Student: The target is 2-amino-4-hydroxy-6-hydroxymethyldihydropteridine pyrophosphokinase from Candidatus Abyssubacteria.

Target sequence: MRLCGSRNNKKQPGKVTTAYLGLGSNLGDREANINWALVELVRTAGCSLIKVSSLYETKPVGITEQPDFYNVAVAIQTDLAPKELLRRLKEVERKVGREKTFKWGPRVIDIDILLYDEMSVTEDNLEIPHPEMQHRAFVLAPLSEIAPSAKHSATGRTVRQMSEEIGSEGVSKLSR

Starting minibinder: QSIEEIFEEEREEELKKGRVRNPADAALALQRYRARRRAAAGGEDFFFDEEEDAEIFRYFLRR

Modelled complex:
Amino acid sequence: MRLCGSRNNKKQPGKVTTAYLGLGSNLGDREANINWALVELVRTAGCSLIKVSSLYETKPVGITEQPDFYNVAVAIQTDLAPKELLRRLKEVERKVGREKTFKWGPRVIDIDILLYDEMSVTEDNLEIPHPEMQHRAFVLAPLSEIAPSAKHSATGRTVRQMSEEIGSEGVSKLSR
Amino acid sequence: QSIEEIFEEEREEELKKGRVRNPADAALALQRYRARRRAAAGGEDFFFDEEEDAEIFRYFLRR
Repeated sequence: MRLCGSRNNKKQPGKVTTAYLGLGSNLGDREANINWALVELVRTAGCSLIKVSSLYETKPVGITEQPDFYNVAVAIQTDLAPKELLRRLKEVERKVGREKTFKWGPRVIDIDILLYDEMSVTEDNLEIPHPEMQHRAFVLAPLSEIAPSAKHSATGRTVRQMSEEIGSEGVSKLSR
Repeated sequence: QSIEEIFEEEREEELKKGRVRNPADAALALQRYRARRRAAAGGEDFFFDEEEDAEIFRYFLRR
């Protein structure tokens, strides 16, 4: 385990918060990318997995036969503040797709912070609840599987309510 | 308690449960293994090798 460059000289009470993440991949071996992202989340200090949804596939609209997205939702416990959590998740994204000879290659996994407890956060390059989540079936379907009662802080609606409002057309839960 | 013993205990527990192997269950099993290993080593200073974690994850994916 590599130590971060900063150390808090004052012990703080453990503040454990539940956050919800969306993982997606549509490049390469999509399932393997998600699998290795899960491993890297387990390796991330300050984060513990609580639940992981089934794998979902979002069919493309139209006539293409290109690969669909694979999506999962993940619940974690964390003592990281939202900005630090984002930084750590960006590192996970890089590690999953990284080869030494291809370090500038395309990102093969996307990790979004969907909810961070019932907080609302608007900062540079970070918005929680995720601004698109309530309109995306490929987010709400897997999230409703693991956290139907979690609430969108801006609207007060539960994930189940939002998922029921938009439905799951074009999104399939894969058998596992 | 040795690393090998912790790994074998986690593997046997997963087999007793009869769970279908999938990436979500394998990731949670790896997490439990790591927590037990850290506890057996006396706390937070334990280092986890990246390749070892990957190998253990792959073992939890196997039937």

Tutor: All structures and outcomes here are computed predictions, with no experimental check behind them.

Student: With the starting binder as the reference, what does Q31Y+A54E do?

Tutor: Predicted affinity falls sharply, and the mutant has no reliable placement. In the reference, Q31 on binder helix 2 lies against target V42, S48 and L49 and hydrogen-bonds to the L49 backbone. A54 on helix 3 meets target W36. Tyrosine may not reproduce that bond, and glutamate puts a charge beside an aromatic ring, so either could be responsible.

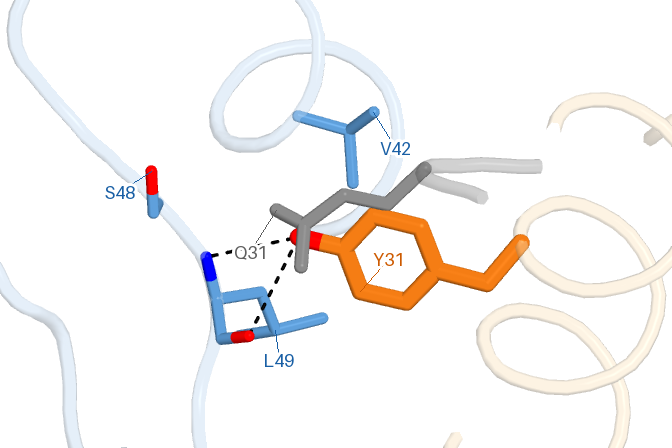
Q31Y near target V42, S48 and L49, with the old side chain gray, the new one orange and target residues blue. Only one of the repeated predictions is pictured each time, with dashes for its possible hydrogen bonds; the text follows the consensus of the predictions, so the two can differ.

Student: What about D49S+A54M?

Tutor: This mutant is predicted to bind much more tightly and becomes the reference. In the binder's loop, D49 only grazes target R43, whereas S49 makes a backbone hydrogen bond to it. M54 keeps the contact with target W36 and also reaches V39, plausibly covering more nonpolar surface than alanine can. Both mutations may contribute.

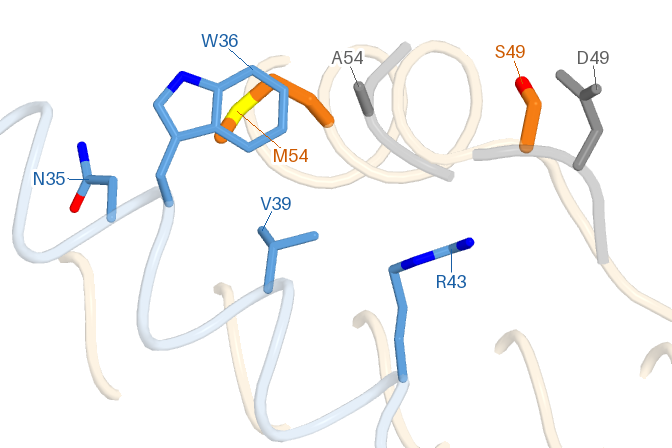
D49S+A54M with target N35, W36, V39 and R43.

Student: How does L30D+R34Y fare?

Tutor: It underperforms badly in silico, with no dependable pose. On helix 2, binder L30 rests on target V39 and V42, where burying a charged aspartate would probably be costly. Binder R34 touches target R43 despite their shared positive charge. Tyrosine removes that repulsion but adds a bulky ring, and its own effect is unclear.

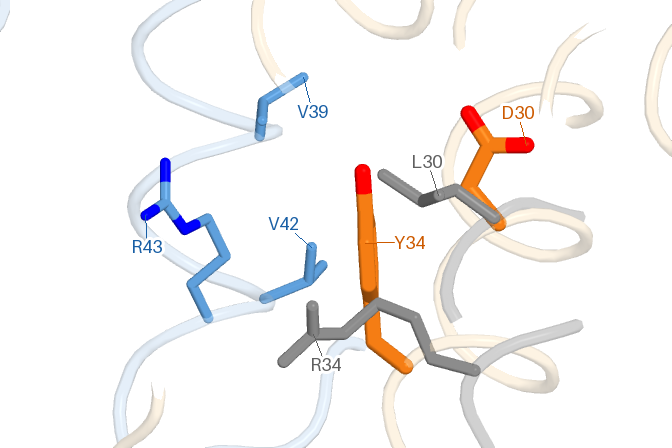
L30D+R34Y with target V39, V42 and R43.

Student: And L28V+Q31L?

Tutor: It is a far poorer predicted binder and cannot be placed confidently. Binder L28 and Q31 both normally contact target L49. Valine has less reach than leucine, while leucine at 31 has no polar side-chain group to bond with the target backbone.

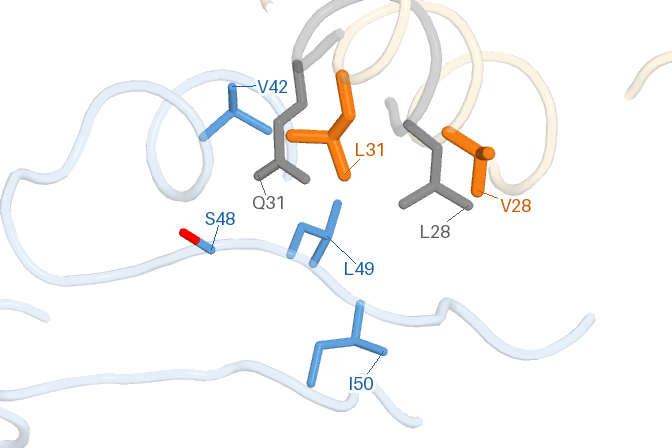
L28V+Q31L with target V42, S48, L49 and I50.

Student: What happens with L28T+L30V?

Tutor: Predicted affinity drops steeply, leaving the pose uncertain. The two binder leucines cover target L49, V39 and V42. Shorter, beta-branched residues may fill that hydrophobic surface less well, and they are generally less comfortable in a helix.

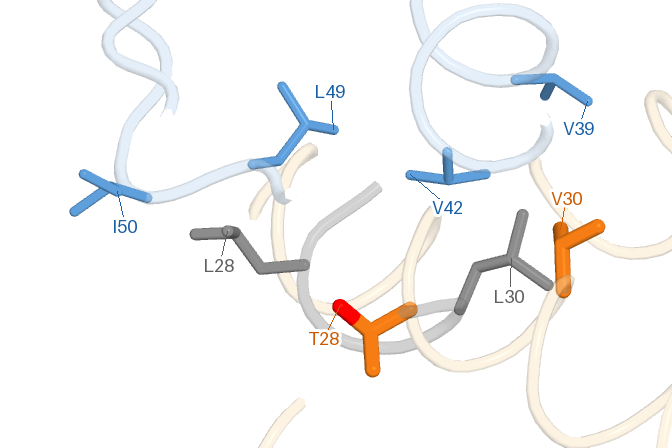
L28T+L30V with target V39, V42, L49 and I50.

Student: How about Q31Y+M54Q?

Tutor: The pair is predicted to be very harmful, and no trustworthy pose emerges. It gives up the glutamine that bonds to target L49 and offers a polar amide to target W36 and V39. Every mutant replacing Q31 has fared badly, which suggests it matters, though it never changes alone.

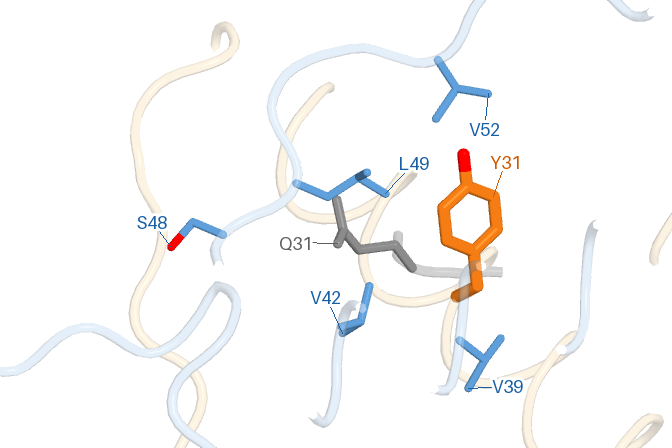
Q31Y with target V39, V42, S48, L49 and V52.

Student: What does D53N+F57L do?

Tutor: It is predicted to bind much more weakly, without a settled pose. On helix 3, binder D53 forms a salt bridge with target R43, which neutral asparagine cannot do. Binder F57 lies against target N35 and V39, and leucine offers them less surface.

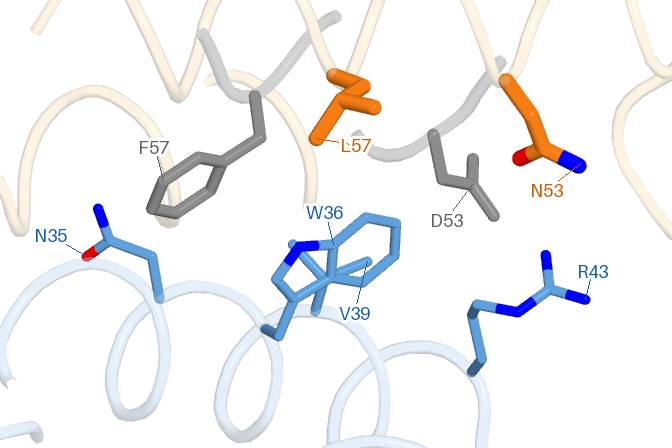
D53N+F57L laid onto the reference pose, with target N35, W36, V39 and R43.

Student: And D53N+F57W?

Tutor: This also underperforms heavily in silico, and its placement is unreliable. Losing the charge that pairs with target R43 is a plausible common cause, although tryptophan may also be too large for the phenylalanine's place.

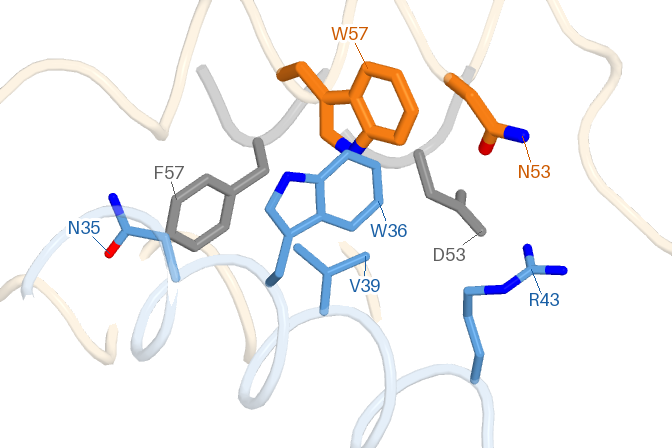
D53N+F57W laid onto the reference pose, with target N35, W36, V39 and R43.

Student: What comes of R34I+E50I?

Tutor: Predicted affinity is about unchanged, so the reference stays. Binder E50, on helix 3, sits near the similarly charged target E40, while I50 contacts target W36, V39, E40 and R43 without that repulsion. However, I34 only brushes target V42 and R43, and binder R37 now brings its positive charge near R43. Gains and losses may cancel.

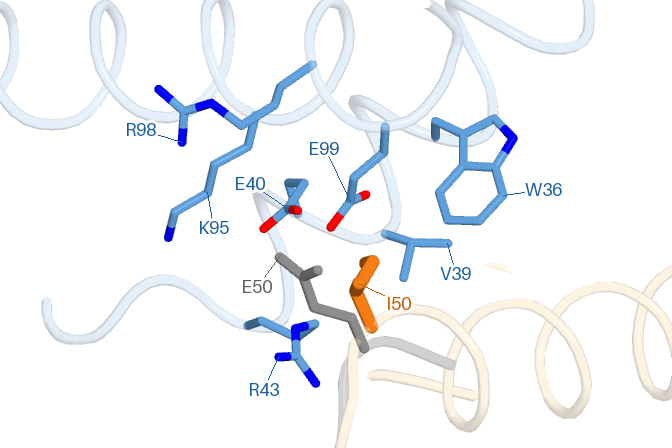
E50I with nearby target residues, including W36, V39, E40 and R43.

Student: How does N22Q+F57H compare?

Tutor: It is a much poorer predicted binder. Binder loop residue N22 hydrogen-bonds to the backbone of target R176, which Q22 scarcely reaches. H57 meets target W36 and V39 instead of N35 and V39. The pose shifts, and the binder's S49 bond to R43, P23 contact with N35 and M54 contact with V39 disappear. New contacts from binder A27 and R34 apparently do not compensate.

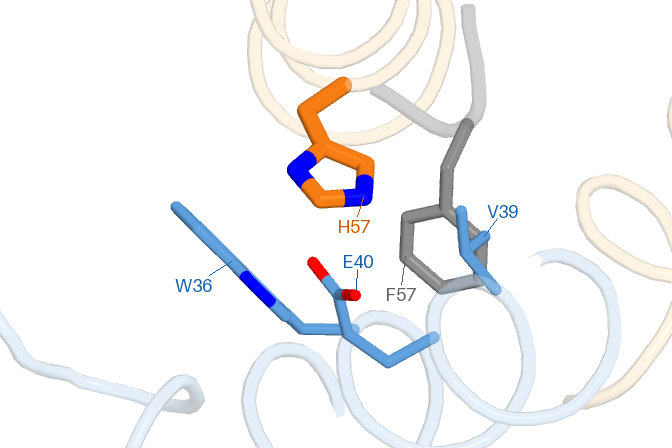
F57H with target W36, V39 and E40, the old binder laid onto the new pose.

Student: What about A24L+M54A?

Tutor: Predicted affinity falls a long way, and no convincing pose remains. A24 on binder helix 2 sits against target V52, where leucine may not fit. M54A removes methionine's reach to target V39, but the starting binder keeps its pose with alanine there, so crowding at 24 is a reasonable suspicion.

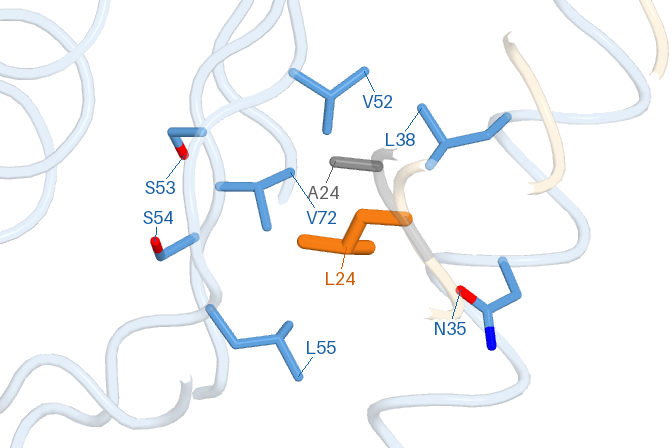
A24L with surrounding target residues, including N35, L38 and V52.

Student: And R19K+F57L?

Tutor: This mutant is predicted to bind more weakly. Binder loop residue R19 skims target R176, while K19 makes no lasting contact. L57 keeps target V39 but loses N35. The binder shifts, gaining some contacts but losing others, including its F48 backbone bond to target R43. The fall is milder than with D53N+F57L, which hints that D53 matters.

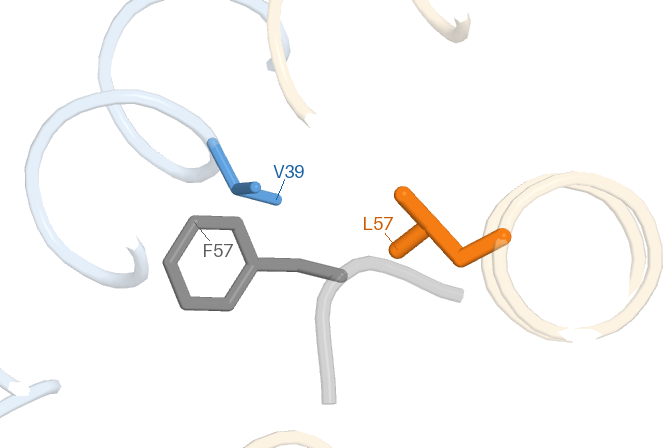
F57L with target V39, the old binder laid onto the new pose.

Student: What does P23A+E50A do?

Tutor: Predicted affinity rises, making this the new reference. On binder helix 2, A23 only lightly touches target N35 and L38, whereas proline rests against N35. A50 still meets target R43 and no longer places a negative charge near E40. That relief may help, although R34I+E50I removes the same charge with no net gain, so the credit is uncertain.

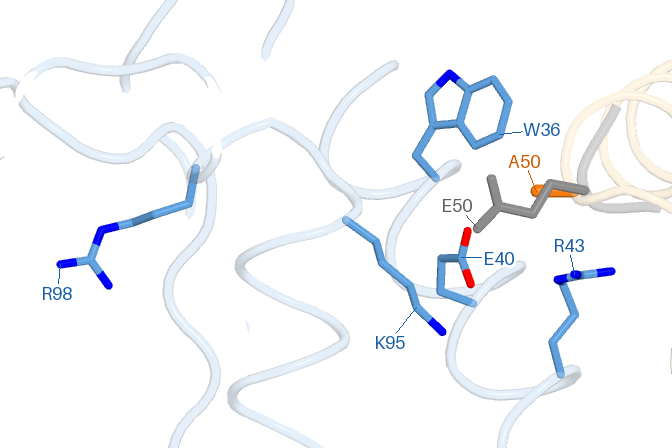
E50A with nearby target residues, including W36, E40 and R43.

Student: How about A35E+F48L?

Tutor: The pair is predicted to be harmless but brings no gain, and it is not carried forward. Position 35 on binder helix 2 has no stable target contact either way. Loop residue 48 bonds to target R43 through its backbone, which leucine supplies just as phenylalanine does.

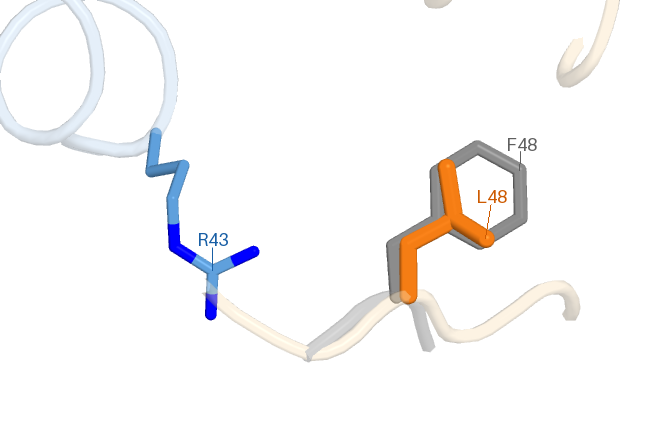
F48L with target R43.

Student: What happens with D53H+F57M?

Tutor: It underperforms severely in silico and has no credible pose. Histidine lacks the negative charge for the salt bridge to target R43, and methionine lacks the flat ring that covers target N35 and V39. Either loss could explain it.

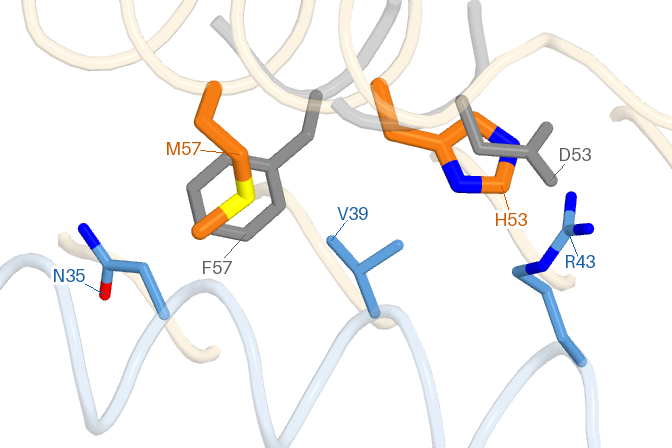
D53H+F57M with target N35, V39 and R43.

Student: And R11L+Y33F?

Tutor: It outperforms the reference in silico and replaces it. Neither position 11 on binder helix 1 nor 33 on helix 2 holds a steady target contact before or after, so contacts do not explain the gain. More hydrophobic residues might stabilize the binder's own fold, but that is conjecture.

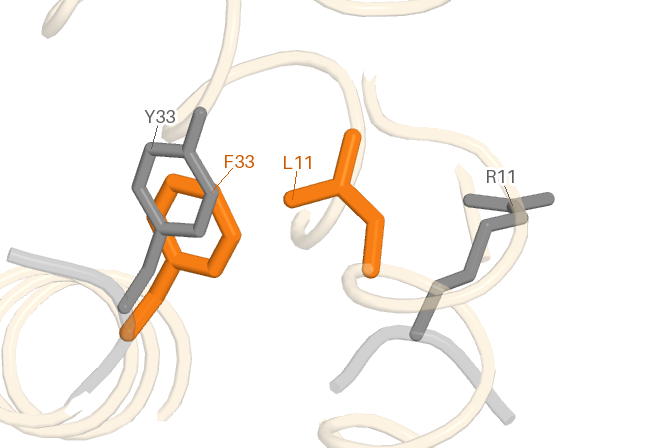
R11L+Y33F, the old binder laid onto the new pose, with no target residue close enough to draw.

Student: Which design is best overall?

Tutor: That latest reference, a far better predicted binder than the start. It carries R11L+P23A+Y33F+D49S+E50A+A54M.

Final sequence: QSIEEIFEEELEEELKKGRVRNAADAALALQRFRARRRAAAGGEDFFFSAEEDMEIFRYFLRR

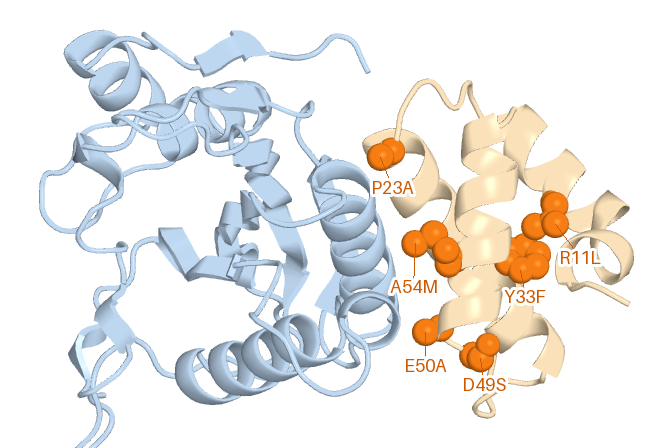
The final complex, with the target pale blue, the binder pale orange and side chains that differ from the start as orange spheres.

Student: So what does this target want from a binder?

Tutor: On binder helix 2, the predictions favor small residues at 24 and 27 against target V52 and L38, leucines at 28 and 30 over L49, V39 and V42, and glutamine at 31 bonding to the L49 backbone. On helix 3, they favor methionine at 54 and phenylalanine at 57 over the target's N35, W36 and V39 patch. Target R43 is held by binder D53's salt bridge and backbone bonds from loop positions 48 and 49, with an uncharged alanine at 50 beside it.

Because the mutations come in pairs, single-residue lessons remain inferences. Still, the predictions argue against bulk at 24, shorter or polar replacements for the two leucines, polar residues at 54, and giving up Q31, the charge of D53 or the phenyl ring of F57.